User: The target is SarZ, a bacterial helix-turn-helix transcriptional regulator: MESLQLKNQLCFPIYALSRLITTLYRPHLEKLGLTYPQYLVLLVLWENEEICVRDIGELLWLDSGTLTPLLKRMEENGFIKRFRSTQDERHMLIRLSEQGNKMKEKARIIPQTLKTELEIEEEELYAHQKEFCKLLSIVSAKSKNRSKKKRESK

The starting nanobody: QVQLVESGGGLVQAGDSLRVSCAGSGFTFRVRDMGWFRQAPGKEREFVASISNRGSTDYADSVRGRFTISRDNAESMMYLQMNSLKPEDTAVYYCAAGNPNFLGSGGSGLARYWGQGTQVTVSS

Predicted structure:
């Protein structure tokens, strides 16, 4: 049955690519004492020095069960500070520490190094990014619809 | 509590201009892409315009040259200036907020947050 052959699984390359990209980052991130998810959080904070936990989770497609322990570990490691908003104490805010802010300069070479190692033209890379974002939108919409149906209890 | 609240809708004549606004609260406005979508009676919701967190704009072909989207991150506001309105522009206009790269003419209209909409009616 051809539909059950691995070569015919349209989404398998995405799964494999996700794992291999993380492996590609590892030697560079280990030099900085970072895991890949920690690096992603820092990318958000380097653009938005202070931001609430909800927005981080939404920007990174991470749920609270994954994000909360990740942020706690990053605070323990001295990269971030967590605190309640003065405007709305129900909101937890995340800010870079001095160590986290200084890490930006140490990490600056990582994107260029990886782009050079991949030997992919910049225009082609951005075209792939657009297609992956489209697929992510489609899959995300279907997942949200299933969660809504389940909560409505029928 | 996240809210997107549209205002400025109304009844106008063909050829008139109208400006609708969207106020965002309860989230970090400046990190989101923002957009306008519309839904006419009996039709599916359709993309109108988007503006990225960095200010880059995109428009549906049916409104390009007539509509202008803008944002004010300091006030957490987004605007749609609609010029040379036509009866075909009659619809409920919805404000949307989403992750960067997820709103636009080629997107599925996947937003994290939607407003309740404001009615725009263009009489002939």
């Amino acid at each position: 049955m051809e539909s059950l052959q691995l070569k015919n699984q349209l989404c398998f390359p995405i799964y494999a690519l996700s794992r291999l990209i993380t492996t590609l980052y590892r030697p560079h991130l280990e030099k900085l004492g970072l895991t890949y998810p920690q690096y992603l959080v820092l990318l958000v904070l380097w653009e938005n020095e202070e931001i609430c936990v909800r927005d981080i989770g939404e920007l990174l497609w991470l749920d609270s069960g994954t994000l909360t322990p990740l942020l706690k570990r990053m605070e323990e490691n001295g990269f971030i500070k967590r605190f309640r908003s003065t405007q709305d104490e129900r909101h937890m805010l995340i800010r870079l520490s001095e160590q986290g802010n200084k890490m930006k300069e140490k990490a600056r070479i990582i994107p260029q190094t990886l782009k050079t190692e991949l030997e992919i033209e910049e225009e082609e890379l951005y075209a792939h990014q657009k297609e992956f974002c489209k697929l992510l939108s489609i899959v995300s919409a279907k997942s949200k619809n299933r969660s809504k149906k389940k909560r409505e209890s029928k | 509590q996240v809210q997107l609240v549209e205002s400025g809708g109304g009844l106008v004549q063909a050829g008139d201009s109208l400006r609708v606004s969207c106020a965002g609260s309860g989230f970090t406005f400046r990190v989101r892409d923002m957009g306008w979508f519309r839904q006419a009676p009996g039709k599916e919701r359709e993309f109108v315009a988007s503006i990225s967190n960095r200010g880059s704009t995109d428009y549906a072909d049916s409104v390009r040259g007539r509509f202008t989207i803008s944002r004010d991150n300091a006030e957490s506001m987004m605007y749609l200036q609609m010029n040379s309105l036509k009866p075909e522009d009659t619809a409920v206009y919805y404000c949307a907020a989403g992750n960067p790269n997820f709103l636009g003419s080629g997107g599925s209209g996947l937003a994290r947050y939607w407003g309740q909409g404001t009615q725009v009616t263009v009489s002939s």

How does it sit?

Model: All structures and binding outcomes here are computed, not measured. Numbering is sequential along each chain, not by an antibody scheme. The binder's CDR1 lies against target Asn48 to Leu59, with Arg32 forming salt bridges to Asp55 and Glu58. In CDR2, Arg54 pairs with target Glu47. CDR3 covers target Glu58, Leu59, Trp61 and the helix carrying Cys133 and Ser137.

User: The first round makes two CDR3 changes, Leu103→Ile and Arg112→Phe. Leu103 has no lasting contact; Arg112 lies against target Glu58 and hydrogen-bonds to its backbone. Is binding lower or higher?

Model: Neither; the prediction is essentially the same, so neither change stays. Ile103 remains free. Phe112 meets target Glu58, Trp61 and, through its backbone, Lys144, perhaps offsetting the lost bond.

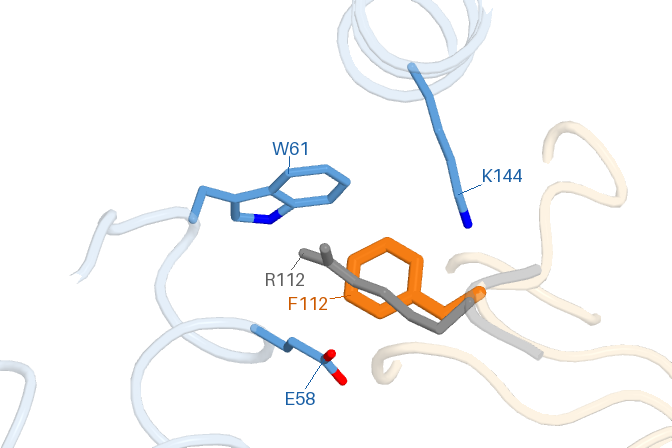
Arg112→Phe beside Glu58, Trp61 and Lys144, with the old side chain gray, the new orange and target residues blue. These views use one predicted model apiece and draw its polar contacts as dashes; only those that persist from model to model count as bonds in the text.

User: How does binding shift, if at all, with Gly107→Leu and Ala111→Phe in CDR3? Gly107 has no steady partner, and Ala111 grazes target Lys144.

Model: It shifts upward in the prediction, making this the working design. Leu107 rests on target Cys133, Lys134 and Ser137, and Phe111's backbone bonds to Lys144. Binder Leu103 and Gly109 also engage that helix, while Phe102 leaves Trp61, Cys133 and Leu136. The loop apparently resettles, though neither change can be credited alone.

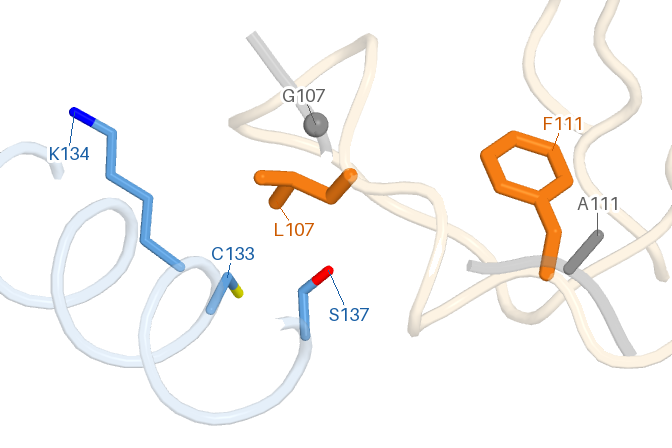
Gly107→Leu and Ala111→Phe, with target Cys133, Lys134 and Ser137.

User: CDR1's Val31 nestles among target Asn48, Ile51 and Leu59. Is Val31→Leu a stronger binder?

Model: No, it is predicted to be far weaker, with no reliable placement. The site probably lacks room for a longer side chain.

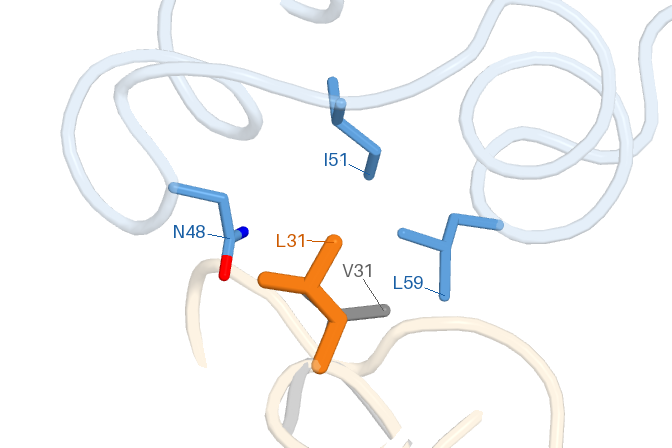
Val31→Leu overlaid on the earlier pose, with target Asn48, Ile51 and Leu59.

User: Leu110 touches target Trp61, Leu136 and Ser137, and Arg112 now forms a salt bridge with Glu58. Is binding lower or higher after Leu110→Phe and Arg112→Phe?

Model: Higher, as modelled, and both carry forward. Phe110 keeps leucine's partners and adds Cys133; Phe112 lies against Glu58 and Trp61. Two rings around the tryptophan plausibly bury enough nonpolar surface to outweigh the salt bridge.

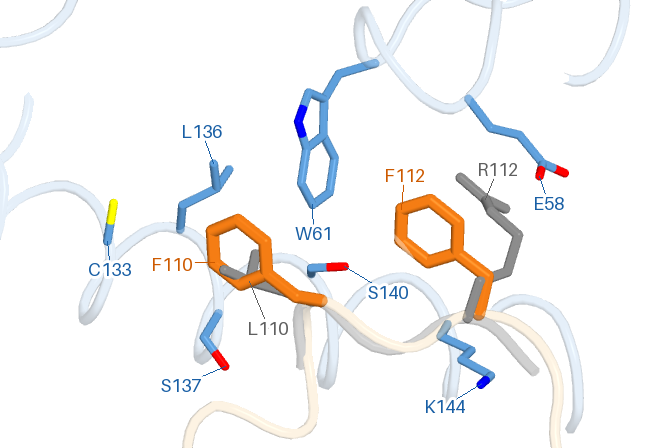
Leu110→Phe and Arg112→Phe, with target Glu58, Trp61, Cys133, Leu136, Ser137, Ser140 and Lys144.

User: CDR3's Asn99 bonds to target Glu58's backbone and touches Leu59; Leu107 sits on Cys133, Lys134 and Ser137. What shift comes with Asn99→Pro and Leu107→Ile?

Model: A steep predicted drop, leaving no trustworthy pose. Proline cannot donate asparagine's hydrogen bond, and isoleucine branches nearer the backbone; either could be responsible.

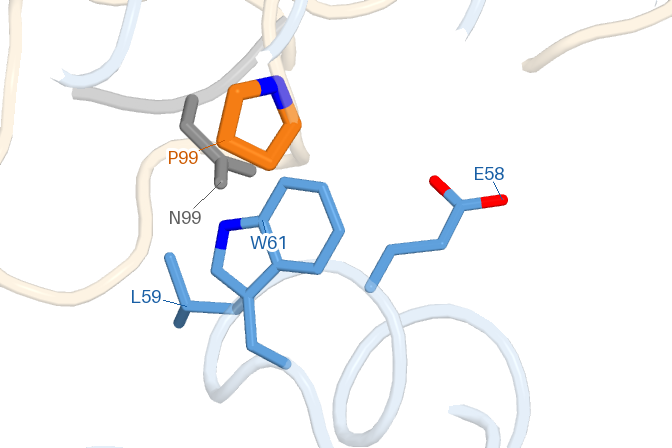
Asn99→Pro, with target Glu58, Leu59 and Trp61.

User: Leu103 now rests on target Lys130 and Cys133. Is Leu103→Ile alone a stronger binder?

Model: No, it is expected to bind about as well, so leucine stays. Isoleucine keeps only Lys130, suggesting this Cys133 contact is dispensable.

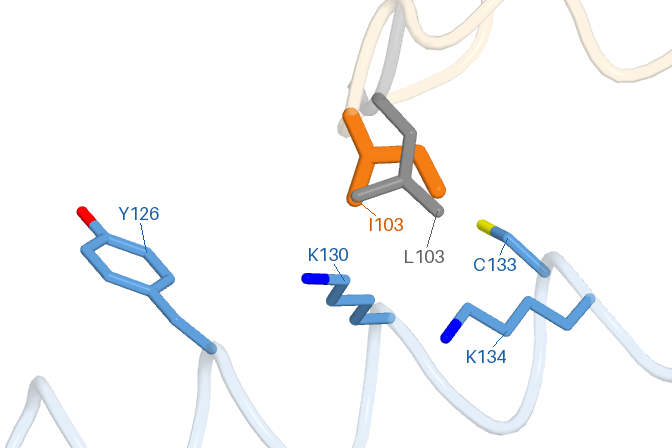
Leu103→Ile, with target Tyr126, Lys130, Cys133 and Lys134.

User: CDR3's Phe102 now touches only target Gln129. Is binding lower or higher after Phe102→Pro?

Model: Predicted binding is higher, and proline joins the working design. It touches Gln129 and Cys133, although binder Leu107 loses Lys134 and Arg32 packs less against Asp55. Its compact ring may brace the loop in a suitable shape.

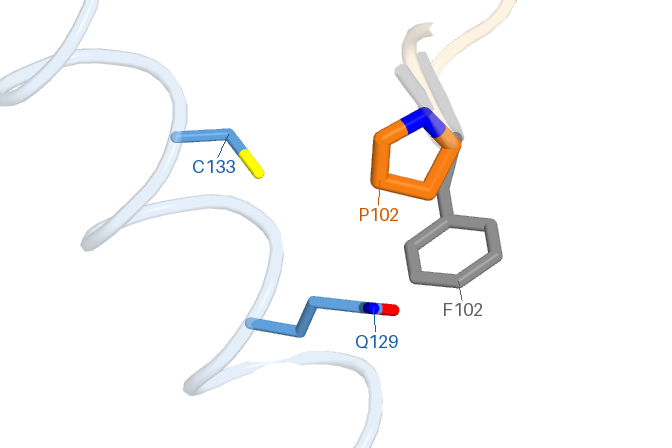
Phe102→Pro, with target Gln129 and Cys133.

User: CDR1's Thr28 bonds to target Asp55 through backbone and side chain, and Leu103 touches Lys130 and Cys133. Do Thr28→Ser and Leu103→Phe shift binding?

Model: The prediction hardly moves, and neither is kept. Serine's hydroxyl preserves the Asp55 bonding. Phe103 adds Gln129 and binder Leu107 regains Lys134, without evident benefit.

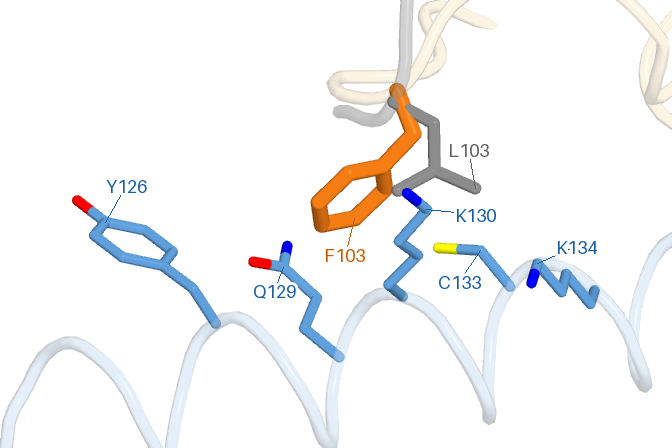
Leu103→Phe, with target Tyr126, Gln129, Lys130, Cys133 and Lys134.

User: Gly109's backbone bonds to target Ser137 and Ser140, while CDR3's Tyr113 lies against Glu58 and hydrogen-bonds to it. Is Gly109→Gln with Tyr113→Ser stronger?

Model: No, far weaker by prediction, with no dependable pose. Glutamine may crowd the helix, and serine may fall short of Glu58.

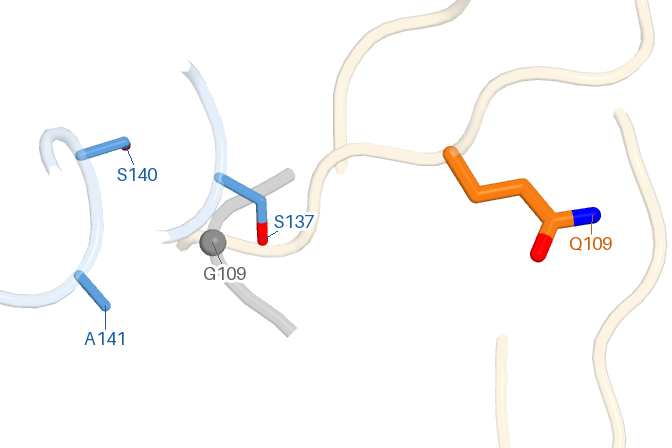
Gly109→Gln overlaid on the earlier pose, with target Ser137, Ser140 and Ala141.

User: Gly109 makes those same bonds, and Phe110 covers target Trp61, Cys133, Leu136 and Ser137. Is binding lower or higher after Gly109→Ser and Phe110→Met?

Model: Much lower in the model, so both are dropped. Ser109 only brushes the helix, Met110 keeps just Ser137, and Leu107 loses Cys133 and Ser137, though Thr28 gains target Ile51. Added bulk at 109 or the missing ring may loosen CDR3.

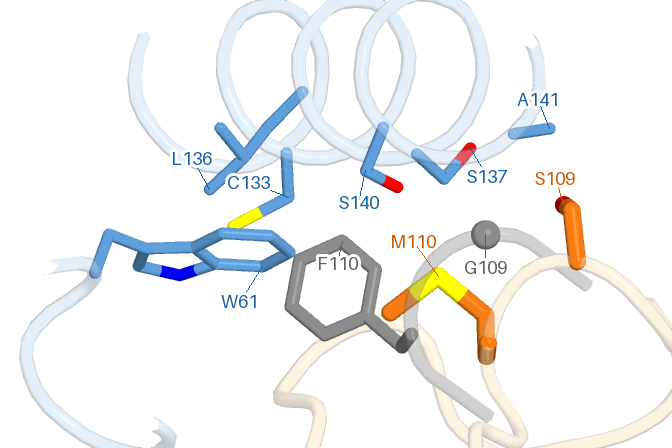
Gly109→Ser and Phe110→Met, with target Trp61, Cys133, Leu136, Ser137, Ser140 and Ala141.

User: How does binding shift with Asn99→Pro and Leu107→Val? Asn99 holds target Glu58 and Leu59; Leu107 touches Cys133 and Ser137.

Model: Sharply downward, the prediction says, with no settled pose. Proline is again suspect, but both its pairings also replace Leu107, so the cause stays open.

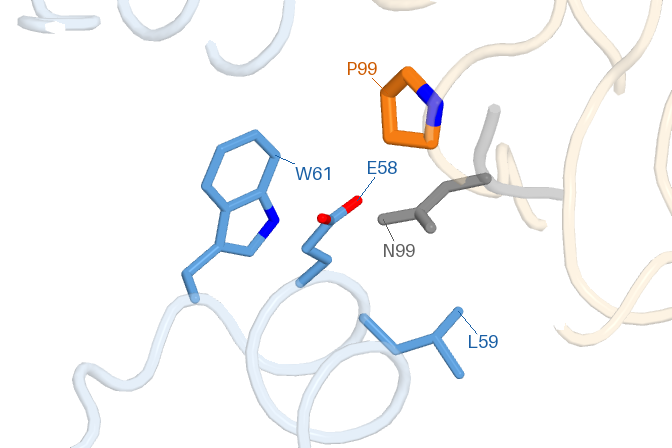
Asn99→Pro, with target Glu58, Leu59 and Trp61.

User: Phe110 spans target Trp61 and the helix, and Phe112 touches Glu58, Trp61 and Lys144. Is Phe110→Met with Phe112→Ser stronger?

Model: No, it is computed to be much weaker and cannot be placed confidently. Removing both rings probably leaves Trp61 poorly covered.

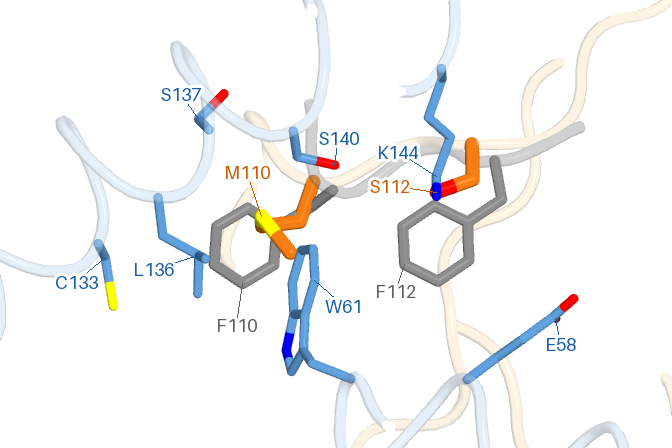
Phe110→Met and Phe112→Ser overlaid on the earlier pose, with target Glu58, Trp61, Cys133, Leu136, Ser137, Ser140 and Lys144.

User: CDR1's Gly26 bonds through its backbone to target Arg54, and Tyr113 holds Glu58. Is binding lower or higher after Gly26→His and Tyr113→Asp?

Model: Far lower, as predicted, without a credible pose. Aspartate could repel Glu58, and histidine might distort the backbone at 26.

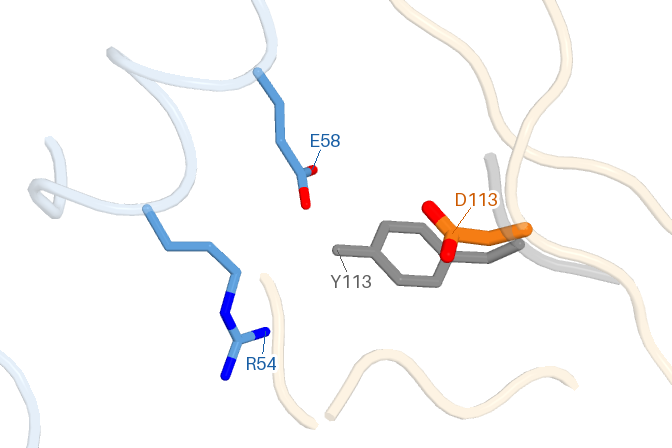
Tyr113→Asp overlaid on the earlier pose, with target Arg54 and Glu58.

User: Pro102 touches target Gln129 and Cys133. Does Pro102→Leu shift binding?

Model: Predicted binding shifts downward, so proline stays. Leucine, like phenylalanine before it, reaches only Gln129, suggesting that proline's shape matters more than hydrophobic bulk.

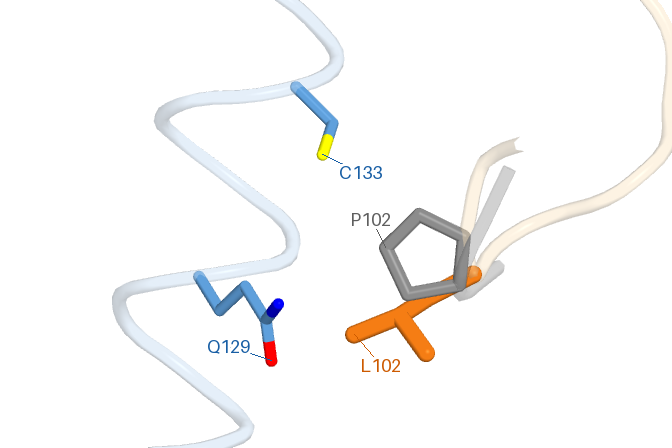
Pro102→Leu, with target Gln129 and Cys133.

User: CDR3's Ser108 skims target Ser137. Is Ser108→Thr a stronger binder?

Model: No, it should bind about as well by prediction, and serine stays. Threonine is equally peripheral, and the contacts gained elsewhere, Asn99 with target Trp61 and Leu107 with Lys134, seem to add little.

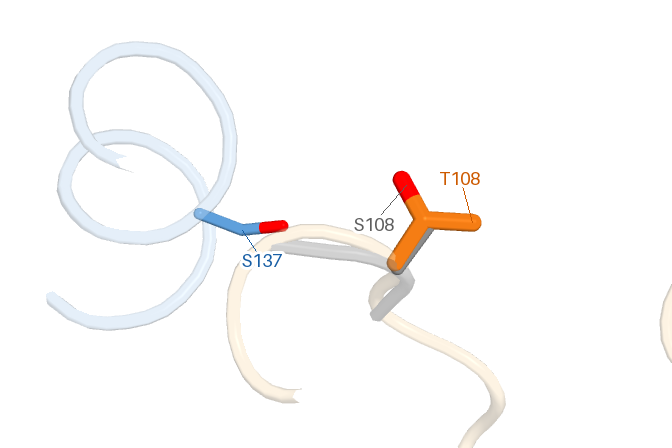
Ser108→Thr, with target Ser137.

User: Leu107 sits on target Cys133 and Ser137, and Tyr113 bonds to Glu58. Is binding lower or higher after Leu107→Tyr and Tyr113→Phe?

Model: Much lower in the prediction. Tyr107 trades Cys133 for Lys134, while Phe113 still touches Glu58 but has no hydroxyl to bond with it. Either loss could matter.

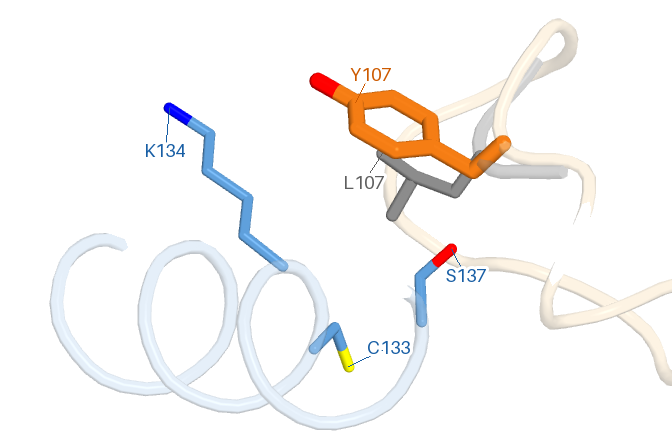
Leu107→Tyr, with target Cys133, Lys134 and Ser137.

User: Which design comes out best?

Model: The working design carrying Phe102→Pro, Gly107→Leu, Leu110→Phe, Ala111→Phe and Arg112→Phe. It is predicted to bind far better than the start, with a confidently modelled interface.

Its sequence: QVQLVESGGGLVQAGDSLRVSCAGSGFTFRVRDMGWFRQAPGKEREFVASISNRGSTDYADSVRGRFTISRDNAESMMYLQMNSLKPEDTAVYYCAAGNPNPLGSGLSGFFFYWGQGTQVTVSS

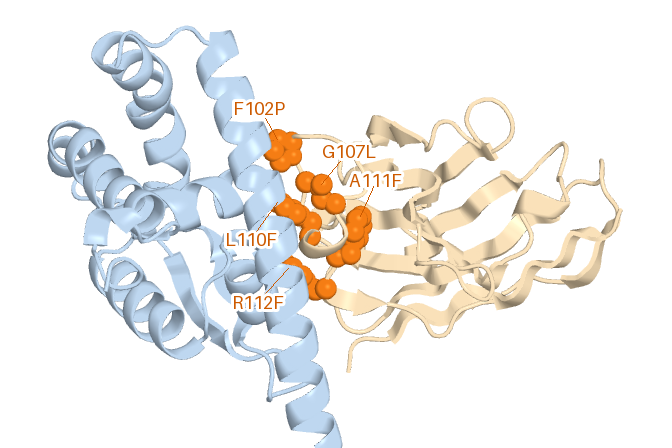
The whole final complex, target pale blue and binder pale orange, with side chains that differ from the start as orange spheres.

User: What does this target want from a binder?

Model: The predictions favor nonpolar cover over target Trp61 and the Cys133 helix: aromatic rings at binder 110 and 112, leucine at 107 and proline at 102. Phe111 arrives with Leu107 but has no steady final contact, so its role is unclear.

They also favor keeping the polar anchors: binder Gly26 to target Arg54, a hydroxyl at 28 to Asp55, Arg32 to Asp55 and Glu58, Arg54 to Glu47, Asn99 and Tyr113 to Glu58, and Gly109 to Ser137 and Ser140. Binder positions 103 and 108 tolerate the similar residues tried.

The clearest things to avoid are leucine at 31 and giving up proline at 102. Proline at 99, a side chain at 109 and replacing Leu107, Phe110 or Tyr113 also look unfavorable, though that evidence comes only from paired changes.